# Nanobody side chains at a mixed polar and nonpolar site on a KOW domain protein

The site on the KOW domain-containing protein from *Halalkalibacter* posed a problem of mixed chemistry. Its strands placed isoleucine, valine and alanine among polar and positively charged residues, while its loops carried a tyrosine, an aspartate and several amides. A binder had to cover nonpolar surface while accommodating groups that would otherwise hydrogen-bond to water.

Target sequence: MSDVAEKPEINIQIDDRVEVTKGEYKGEKATVINVYNNTIAVNFDAITQQDGSNLRTVVKHDSYKKITG

Starting nanobody (VHH): QVQLVESGGGLVQSGDSLRLSCTASGRTFDIAIVGWYRQAPGKRRELVADIIPDYPPNYADSVKGRFTISRDNTKDTVYLQMNSLKPEDTAVYYCNARLDGDGSDYWGKGTQVTVSS

Backbone model:
């Protein structure tokens, strides 16, 4: 495994569950909706915007942990 | 490094349809999420719909069943099909692109949609 590049063994896939560990949304749980080189796109379960939609954003790979729920 | 241009706004009657387009240029391969937002006078900007590649779109409750966001796979263009328009849909509609990396985003200048009764 190479230490020089982005860690390609990021063990995360679409529909996985994560908990955000850093930043504005620390502690919030989300569903992975896409995976990019530097981030994942997520849909937050409990963050409902004023329009009724769930919040979607990107989270850096060092700012979440995979969970089972 | 990304420019967004909206088009398709206008003045229409209640019950009419409009299709908005958002065309991206520049470093478009970094785009992670594209969304349509709207802002009526005196109100906060609110999400209308967003889309990512190969995942179901997200819609505001107030537009579900009437609006459809879609993406042209052969172009850097995202559409918002707005059916059964109501006066409360009157707003400036903005396109937003959020990039992979530091999470920075870009906004278009907006297109006015006005729905008269």
């Amino acid at each position: 495994m190479s230490d020089v590049a982005e860690k390609p063994e990021i063990n995360i896939q679409i529909d996985d569950r994560v908990e955000v560990t850093k930043g504005e949304y620390k502690g919030e749980k989300a569903t992975v909706i896409n995976v990019y080189n530097n981030t994942i796109a997520v849909n937050f379960d409990a963050i409902t915007q004023q329009d009724g939609s769930n919040l979607r954003t990107v989270v850096k790979h060092d700012s979440y942990k995979k969970i089972t729920g | 490094q990304v420019q967004l241009v909206e088009s398709g706004g206008g003045l229409v009657q209640s019950g009419d349809s409009l299709r908005l387009s958002c065309t991206a240029s520049g470093r478009t391969f970094d785009i992670a999420i594209v969304g349509w937002y709207r802002q009526a006078p005196g109100k906060r900007r609110e999400l209308v719909a967003d889309i990512i590649p190969d995942y179901p779109p997200n819609y505001a409750d107030s537009v579900k069943g009437r609006f459809t966001i879609s993406r042209d796979n052969t172009k850097d263009t995202v559409y918002l099909q707005m059916n059964s328009l109501k006066p409360e849909d009157t707003a400036v509609y903005y396109c937003n692109a959020r990039l992979d990396g530091d999470g920075s985003d870009y906004w278009g200048k907006g297109t006015q949609v006005t729905v008269s009764s």

All structures and binding changes were computed for each variant, not measured. Numbering is sequential along each chain and follows no antibody scheme. Every swap was in the binder, and each variant was built on and compared with the running best, initially the starting nanobody.

## 1. Ile33Phe + Tyr55Leu

Ile33Phe in CDR1 and Tyr55Leu in CDR2 left predicted binding about the same, and neither was kept. Phe33 retained the isoleucine's packing against target Thr57 and Val58 but not Arg56. Leu55 still lay against target Ile33, without the tyrosine's contact with Ile14 or hydrogen bond to Asp15. Elsewhere, two backbone hydrogen bonds disappeared, while binder Asp50 and Ile52 gained packing against target Arg56. The gains and losses may have cancelled.

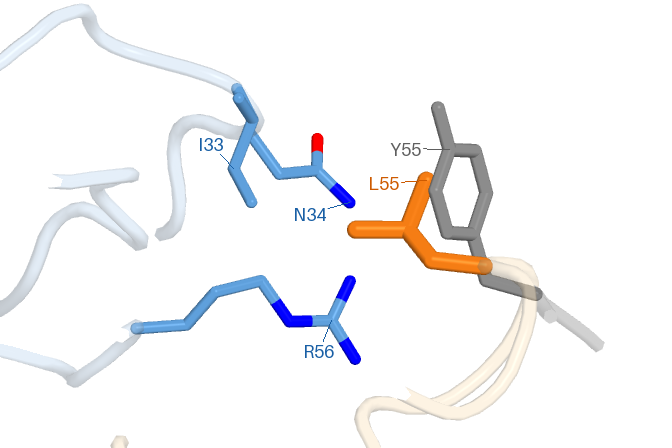
Tyr55Leu near target Ile33, Asn34 and Arg56, with the old binder laid onto the new pose (old side chain gray, new orange, target residues blue). These views use one predicted model apiece and draw its polar contacts as dashes; the description keeps to bonds found in a majority of the models.

## 2. Asp50Asn + Tyr55Leu

With Asp50Asn and Tyr55Leu in CDR2, computed binding went down. Binder Asp50 had formed a salt bridge with target Arg56, which a neutral amide cannot do, and the variant could not be placed reliably. Because Tyr55Leu had been tolerated in variant 1, the lost charge was the likelier cause, although it was not tested alone.

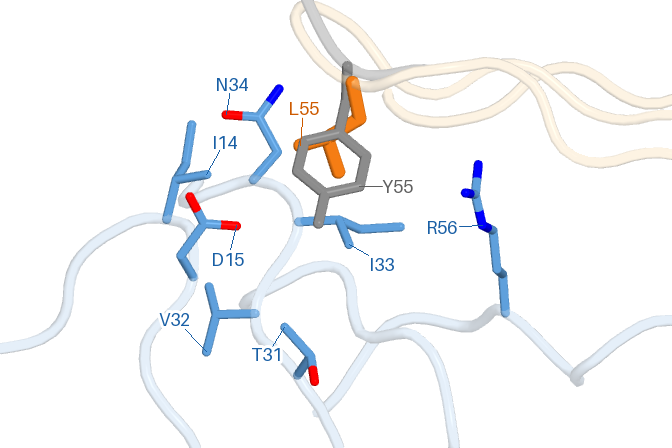
Tyr55Leu near target Ile14, Asp15 and Ile33, with the variant laid onto the earlier design's pose.

## 3. Val34Met + Pro53Leu

Combining Val34Met in CDR1 with Pro53Leu in CDR2 weakened predicted binding. Binder Val34 had made no consistent contact, and Pro53 had only grazed target Asn34 and Tyr36. The variant's position on the target was uncertain, and such sparse contacts did not explain the decline.

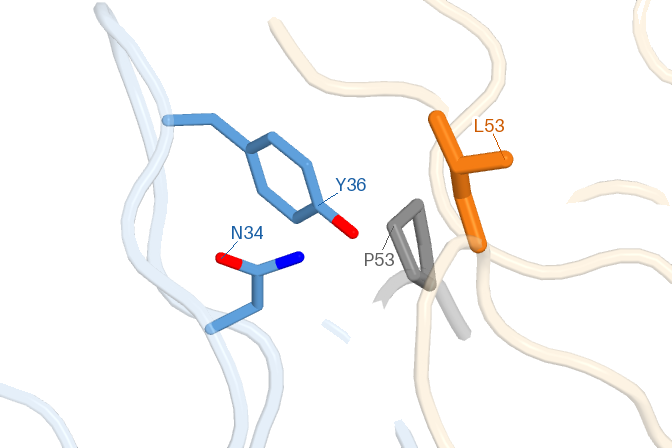
Pro53Leu beside target Asn34 and Tyr36.

## 4. Ala32Ile + Gly103Ala

With Ala32Ile in CDR1 and Gly103Ala in CDR3, computed binding went up, and this variant became the running best. Ile32 lost the alanine's backbone hydrogen bond to target Tyr36 but packed against both that ring and Val58. Binder position 103 stayed peripheral, brushing target Lys60 instead of Val58.

Among other shifts, binder Tyr55 left target Ile14 and Asp15 and hydrogen-bonded to the backbone of target Ile33, while binder Arg98 gained a hydrogen bond to target Thr57. Fuller nonpolar coverage by Ile32 was a plausible explanation, but the two swaps were not separated.

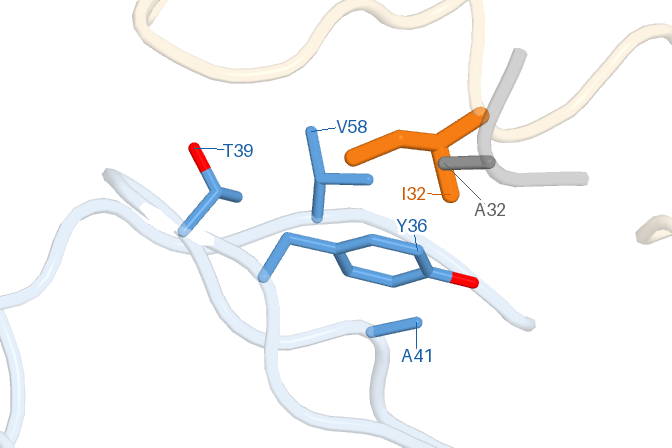
Ala32Ile among target Tyr36, Thr39, Ala41 and Val58.

## 5. Asp100Thr

Asp100Thr in CDR3 made predicted binding much weaker. The aspartate had hydrogen-bonded to the backbone of target Asn38 and Thr39 and to the Thr39 side chain. With threonine, no dependable binding arrangement emerged. A carboxylate can accept several hydrogen bonds at once, a role that a single hydroxyl probably could not fill.

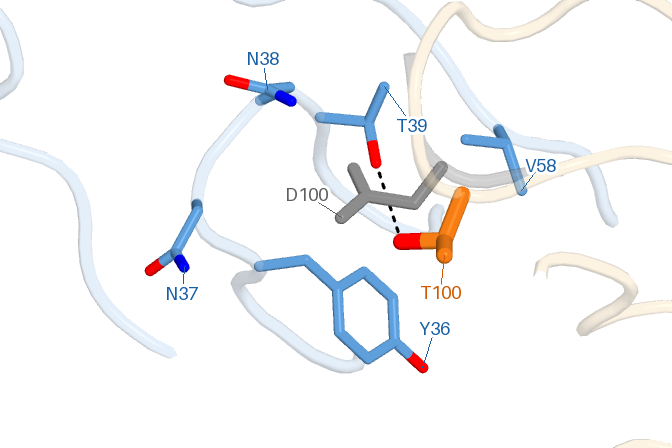
Asp100Thr beside target Asn37, Asn38 and Thr39.

## 6. Pro56Trp + Tyr59Met

After the CDR2 swaps Pro56Trp and Tyr59Met, computed binding was essentially unchanged, and the running best stood. Binder position 56 hydrogen-bonded to target Arg56 through its own backbone, as either proline or tryptophan. Met59, like the tyrosine, only skimmed target Ser53. Neither side chain appeared to contribute much to the interface.

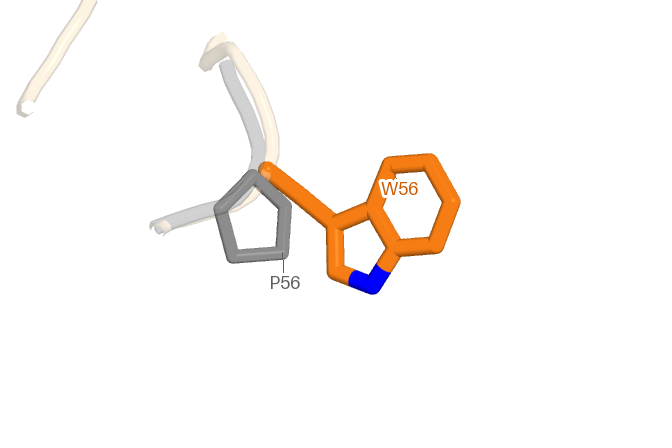
Pro56Trp, with no target residue near enough to be drawn.

## 7. Ile32Val + Asp100Asn

Ile32Val in CDR1 together with Asp100Asn in CDR3 sent computed binding sharply down. The variant had no reliable placement. Valine shortened the side chain that had spanned target Tyr36 and Val58, and asparagine removed the charge facing target Asn38 and Thr39. The result fitted the need for aspartate suggested by variant 5, though either swap could have contributed.

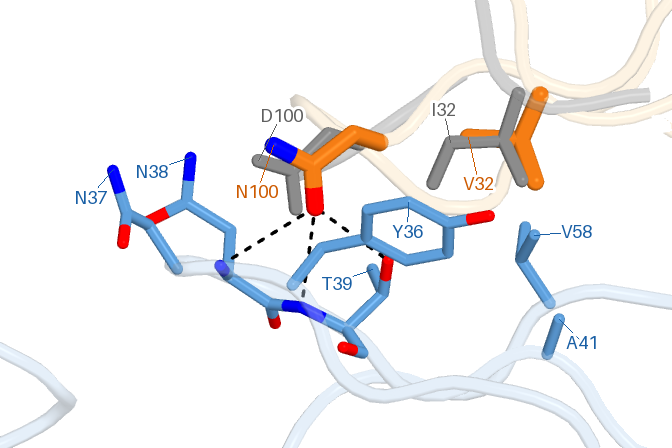
Asp100Asn and Ile32Val with target Tyr36, Asn38, Thr39 and Val58.

## 8. Ile33Tyr + Pro56His

For Ile33Tyr in CDR1 and Pro56His in CDR2, predicted binding was far weaker. Binder Ile33 had rested against the target strand carrying Thr57 and Val58, and the new contacts could not be assigned with confidence. Phenylalanine at 33 and tryptophan at 56 had been tolerated in other pairs, so bulk alone was an unlikely cause. A poorly accommodated tyrosine hydroxyl was one possibility, but the histidine could not be excluded.

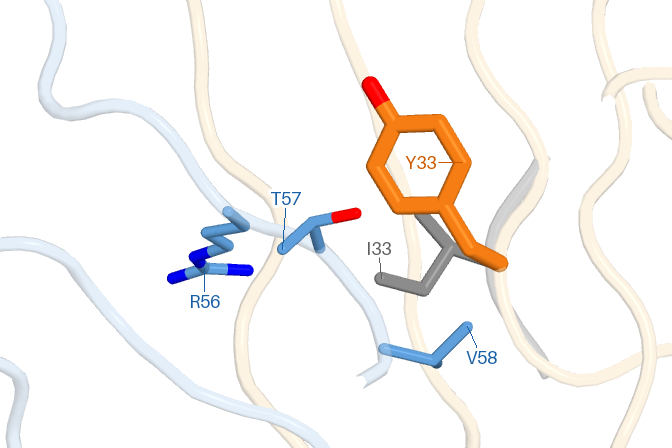
Ile33Tyr beside target Arg56, Thr57 and Val58.

## 9. Ile51Asp + Arg98Lys

Ile51Asp in CDR2 and Arg98Lys in CDR3 strengthened predicted binding, and both were carried forward. Binder Asp51, like the isoleucine, made only marginal contact with target Arg56. Lys98 kept the packing against target Thr57 and Val58 but lost the arginine's hydrogen bond to Thr57. The contacts did not account for the gain. Extra negative charge near target Arg56 may have helped, but no new salt bridge appeared and neither swap was isolated.

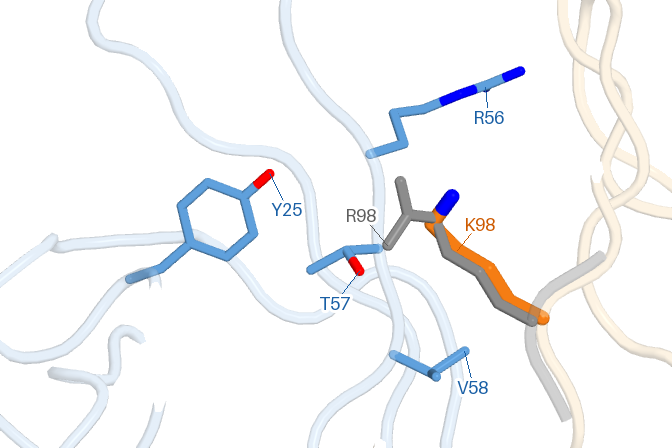
Arg98Lys with target Tyr25, Arg56, Thr57 and Val58.

## 10. Asn58Gln

With Asn58Gln in CDR2, computed binding went up, giving a new running best. Glutamine preserved the hydrogen bond to the backbone of target Asn54 and added packing against Arg56, a contact that asparagine had made in the starting design but had since lost. The extra methylene probably let the side chain reach both partners more easily.

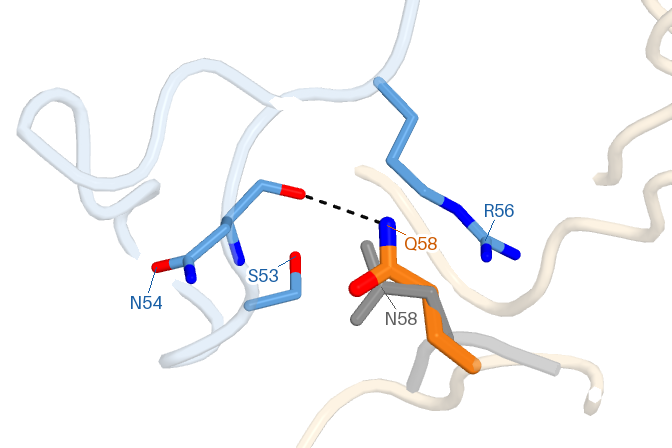
Asn58Gln beside target Ser53, Asn54 and Arg56.

## 11. Tyr55His

Tyr55His in CDR2 gave weaker predicted binding. Histidine kept both the packing against target Ile33 and the hydrogen bond to its backbone. At target Asn34, it exchanged packing for a hydrogen bond, and the backbone of binder Pro53 added another. These polar contacts apparently did not compensate for losing the larger, less polar ring.

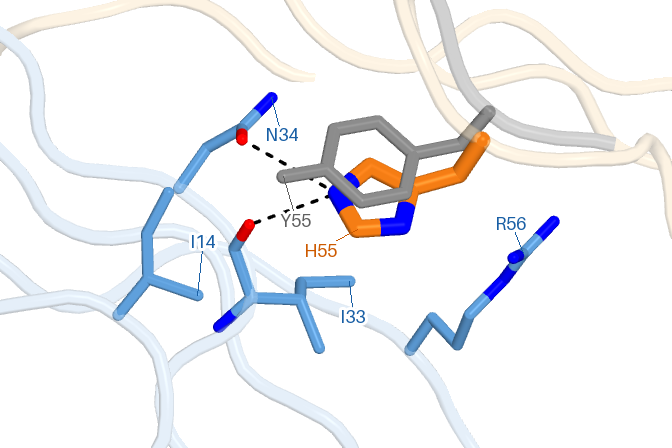
Tyr55His among target Ile14, Ile33, Asn34 and Arg56.

## 12. Tyr55Ser

With Tyr55Ser at the same position, computed binding went down steeply. Serine made only glancing contact with target Ile33 and Arg56, losing the tyrosine's packing and its hydrogen bond to the target backbone. Taken with the histidine result and the tolerance of leucine in variant 1, this suggested that the position needed substantial nonpolar surface.

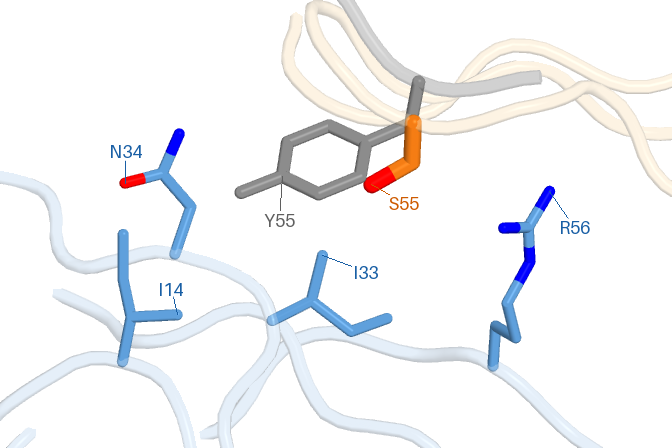
Tyr55Ser among target Ile14, Ile33, Asn34 and Arg56.

## 13. Ile52Leu + Ala103Val

Pairing Ile52Leu in CDR2 with Ala103Val in CDR3 made predicted binding much weaker. Leu52 still met target Ile33 but packed against Ala41 in place of Arg56. Val103, like the alanine, scarcely reached target Lys60. The shifted contact hinted that branching mattered at binder position 52, although an effect of valine on CDR3 remained possible.

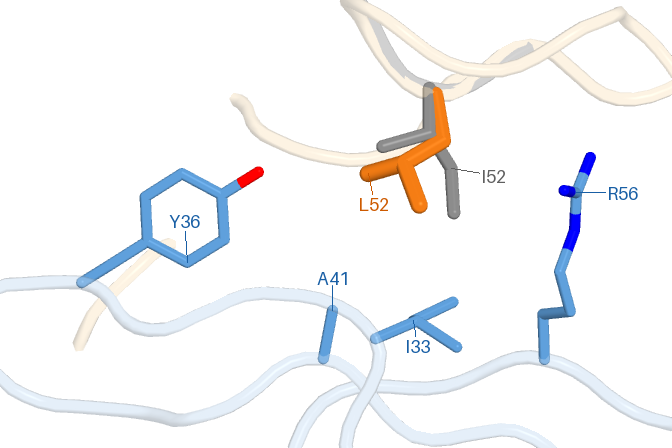
Ile52Leu with target Ile33, Tyr36, Ala41 and Arg56.

## 14. Ile52Asp

Ile52Asp in CDR2 drove computed binding far down. The isoleucine had packed against target Ile33 and Arg56, whereas the aspartate variant found no well-defined position. Despite the nearby positive charge, this spot seemed to favor hydrocarbon, perhaps because a carboxylate would have to shed water beside the target's isoleucine.

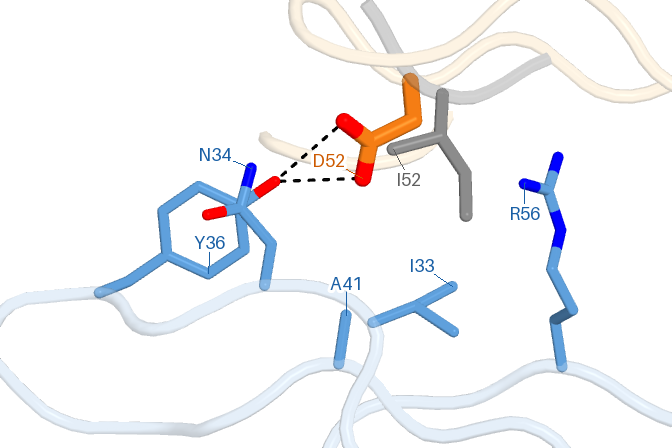
Ile52Asp near target Ile33, Ala41 and Arg56.

## 15. Leu99Ile

For Leu99Ile in CDR3, predicted binding was weaker. Both isomers made only faint contact with target Thr39 and Val58, so the interface offered no clear explanation. Branching closer to the backbone might have disturbed the loop between binder Lys98 and Asp100.

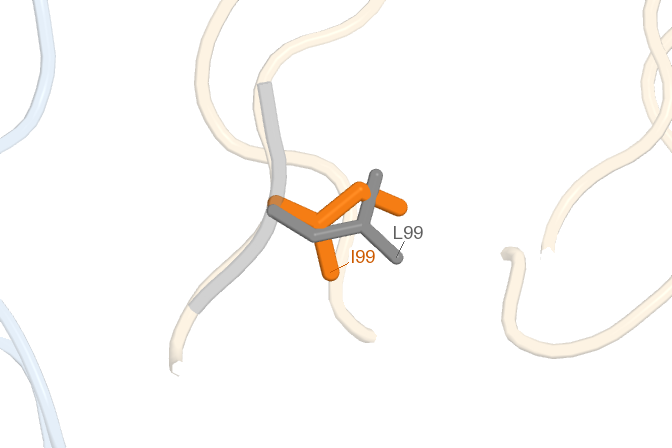
Leu99Ile, with no target residue close enough to appear.

## 16. Leu99Val + Asp100Ser

The CDR3 swaps Leu99Val and Asp100Ser brought computed binding down markedly. Binder position 99 remained peripheral. Ser100 lost all of the aspartate's hydrogen bonds to target Asn37, Asn38 and Thr39, and binder Lys98 no longer packed against target Val58. Loss of that network was the likely main cause, in line with variant 5, though variant 15 suggested that valine could also have carried a cost.

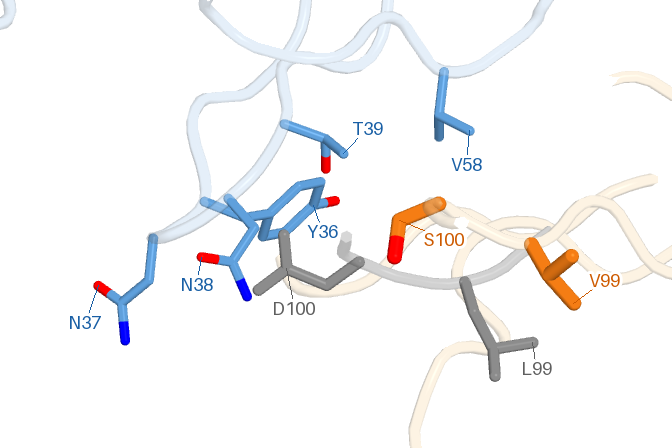
Asp100Ser and Leu99Val with target Asn37, Asn38, Thr39 and Val58.

## 17. Lys98Ser

Lys98Ser in CDR3 left predicted binding far weaker. Lysine, like arginine before it, had lain against target Thr57 and Val58, while the serine variant could not be positioned with confidence. Serine was probably too short to supply that packing, although length and positive charge were removed together.

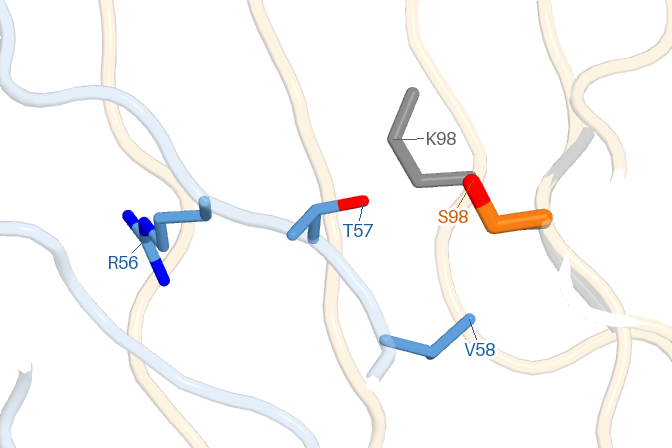
Lys98Ser beside target Arg56, Thr57 and Val58.

## The final design and what the predictions favored

Variant 10 was the best overall. It carried Ala32Ile + Ile51Asp + Asn58Gln + Arg98Lys + Gly103Ala, and its predicted binding was much stronger than that of the starting nanobody.

Final sequence: QVQLVESGGGLVQSGDSLRLSCTASGRTFDIIIVGWYRQAPGKRRELVADDIPDYPPQYADSVKGRFTISRDNTKDTVYLQMNSLKPEDTAVYYCNAKLDGDASDYWGKGTQVTVSS

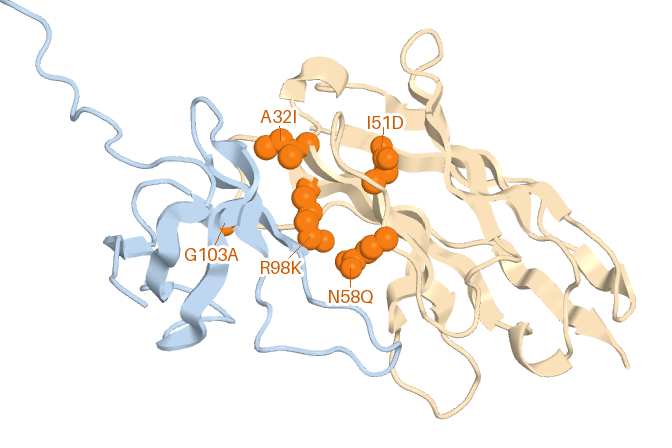
The whole final complex, with the target pale blue, the binder pale orange and the side chains that differ from the start as orange spheres.

The predictions favored nonpolar coverage of the target's strands. Binder Ile32 covered target Tyr36 and Val58, while binder Ile33 and a long, positively charged side chain at 98 lay against target Thr57 and Val58. Around target Ile33, the preferred partners were isoleucine at binder position 52 and a large, mostly nonpolar residue such as tyrosine at 55.

They also favored specific polar partners. Binder Asp100 supplied a carboxylate to the backbone of target Asn37 through Thr39, binder Asp50 paired with target Arg56, and binder Gln58 reached both that arginine and the target Asn54 backbone. Framework residues Leu47, Ala60 and Asp61 contacted target Asp51 but were never varied.

The predictions argued against replacing Asp100, shrinking 55 or 98 to serine, putting a carboxylate at 52 and, less certainly, neutralizing Asp50. Even an isomeric swap at Leu99 lowered computed binding, and the extra hydrogen bonds that came with His55 did not appear to make up for lost packing.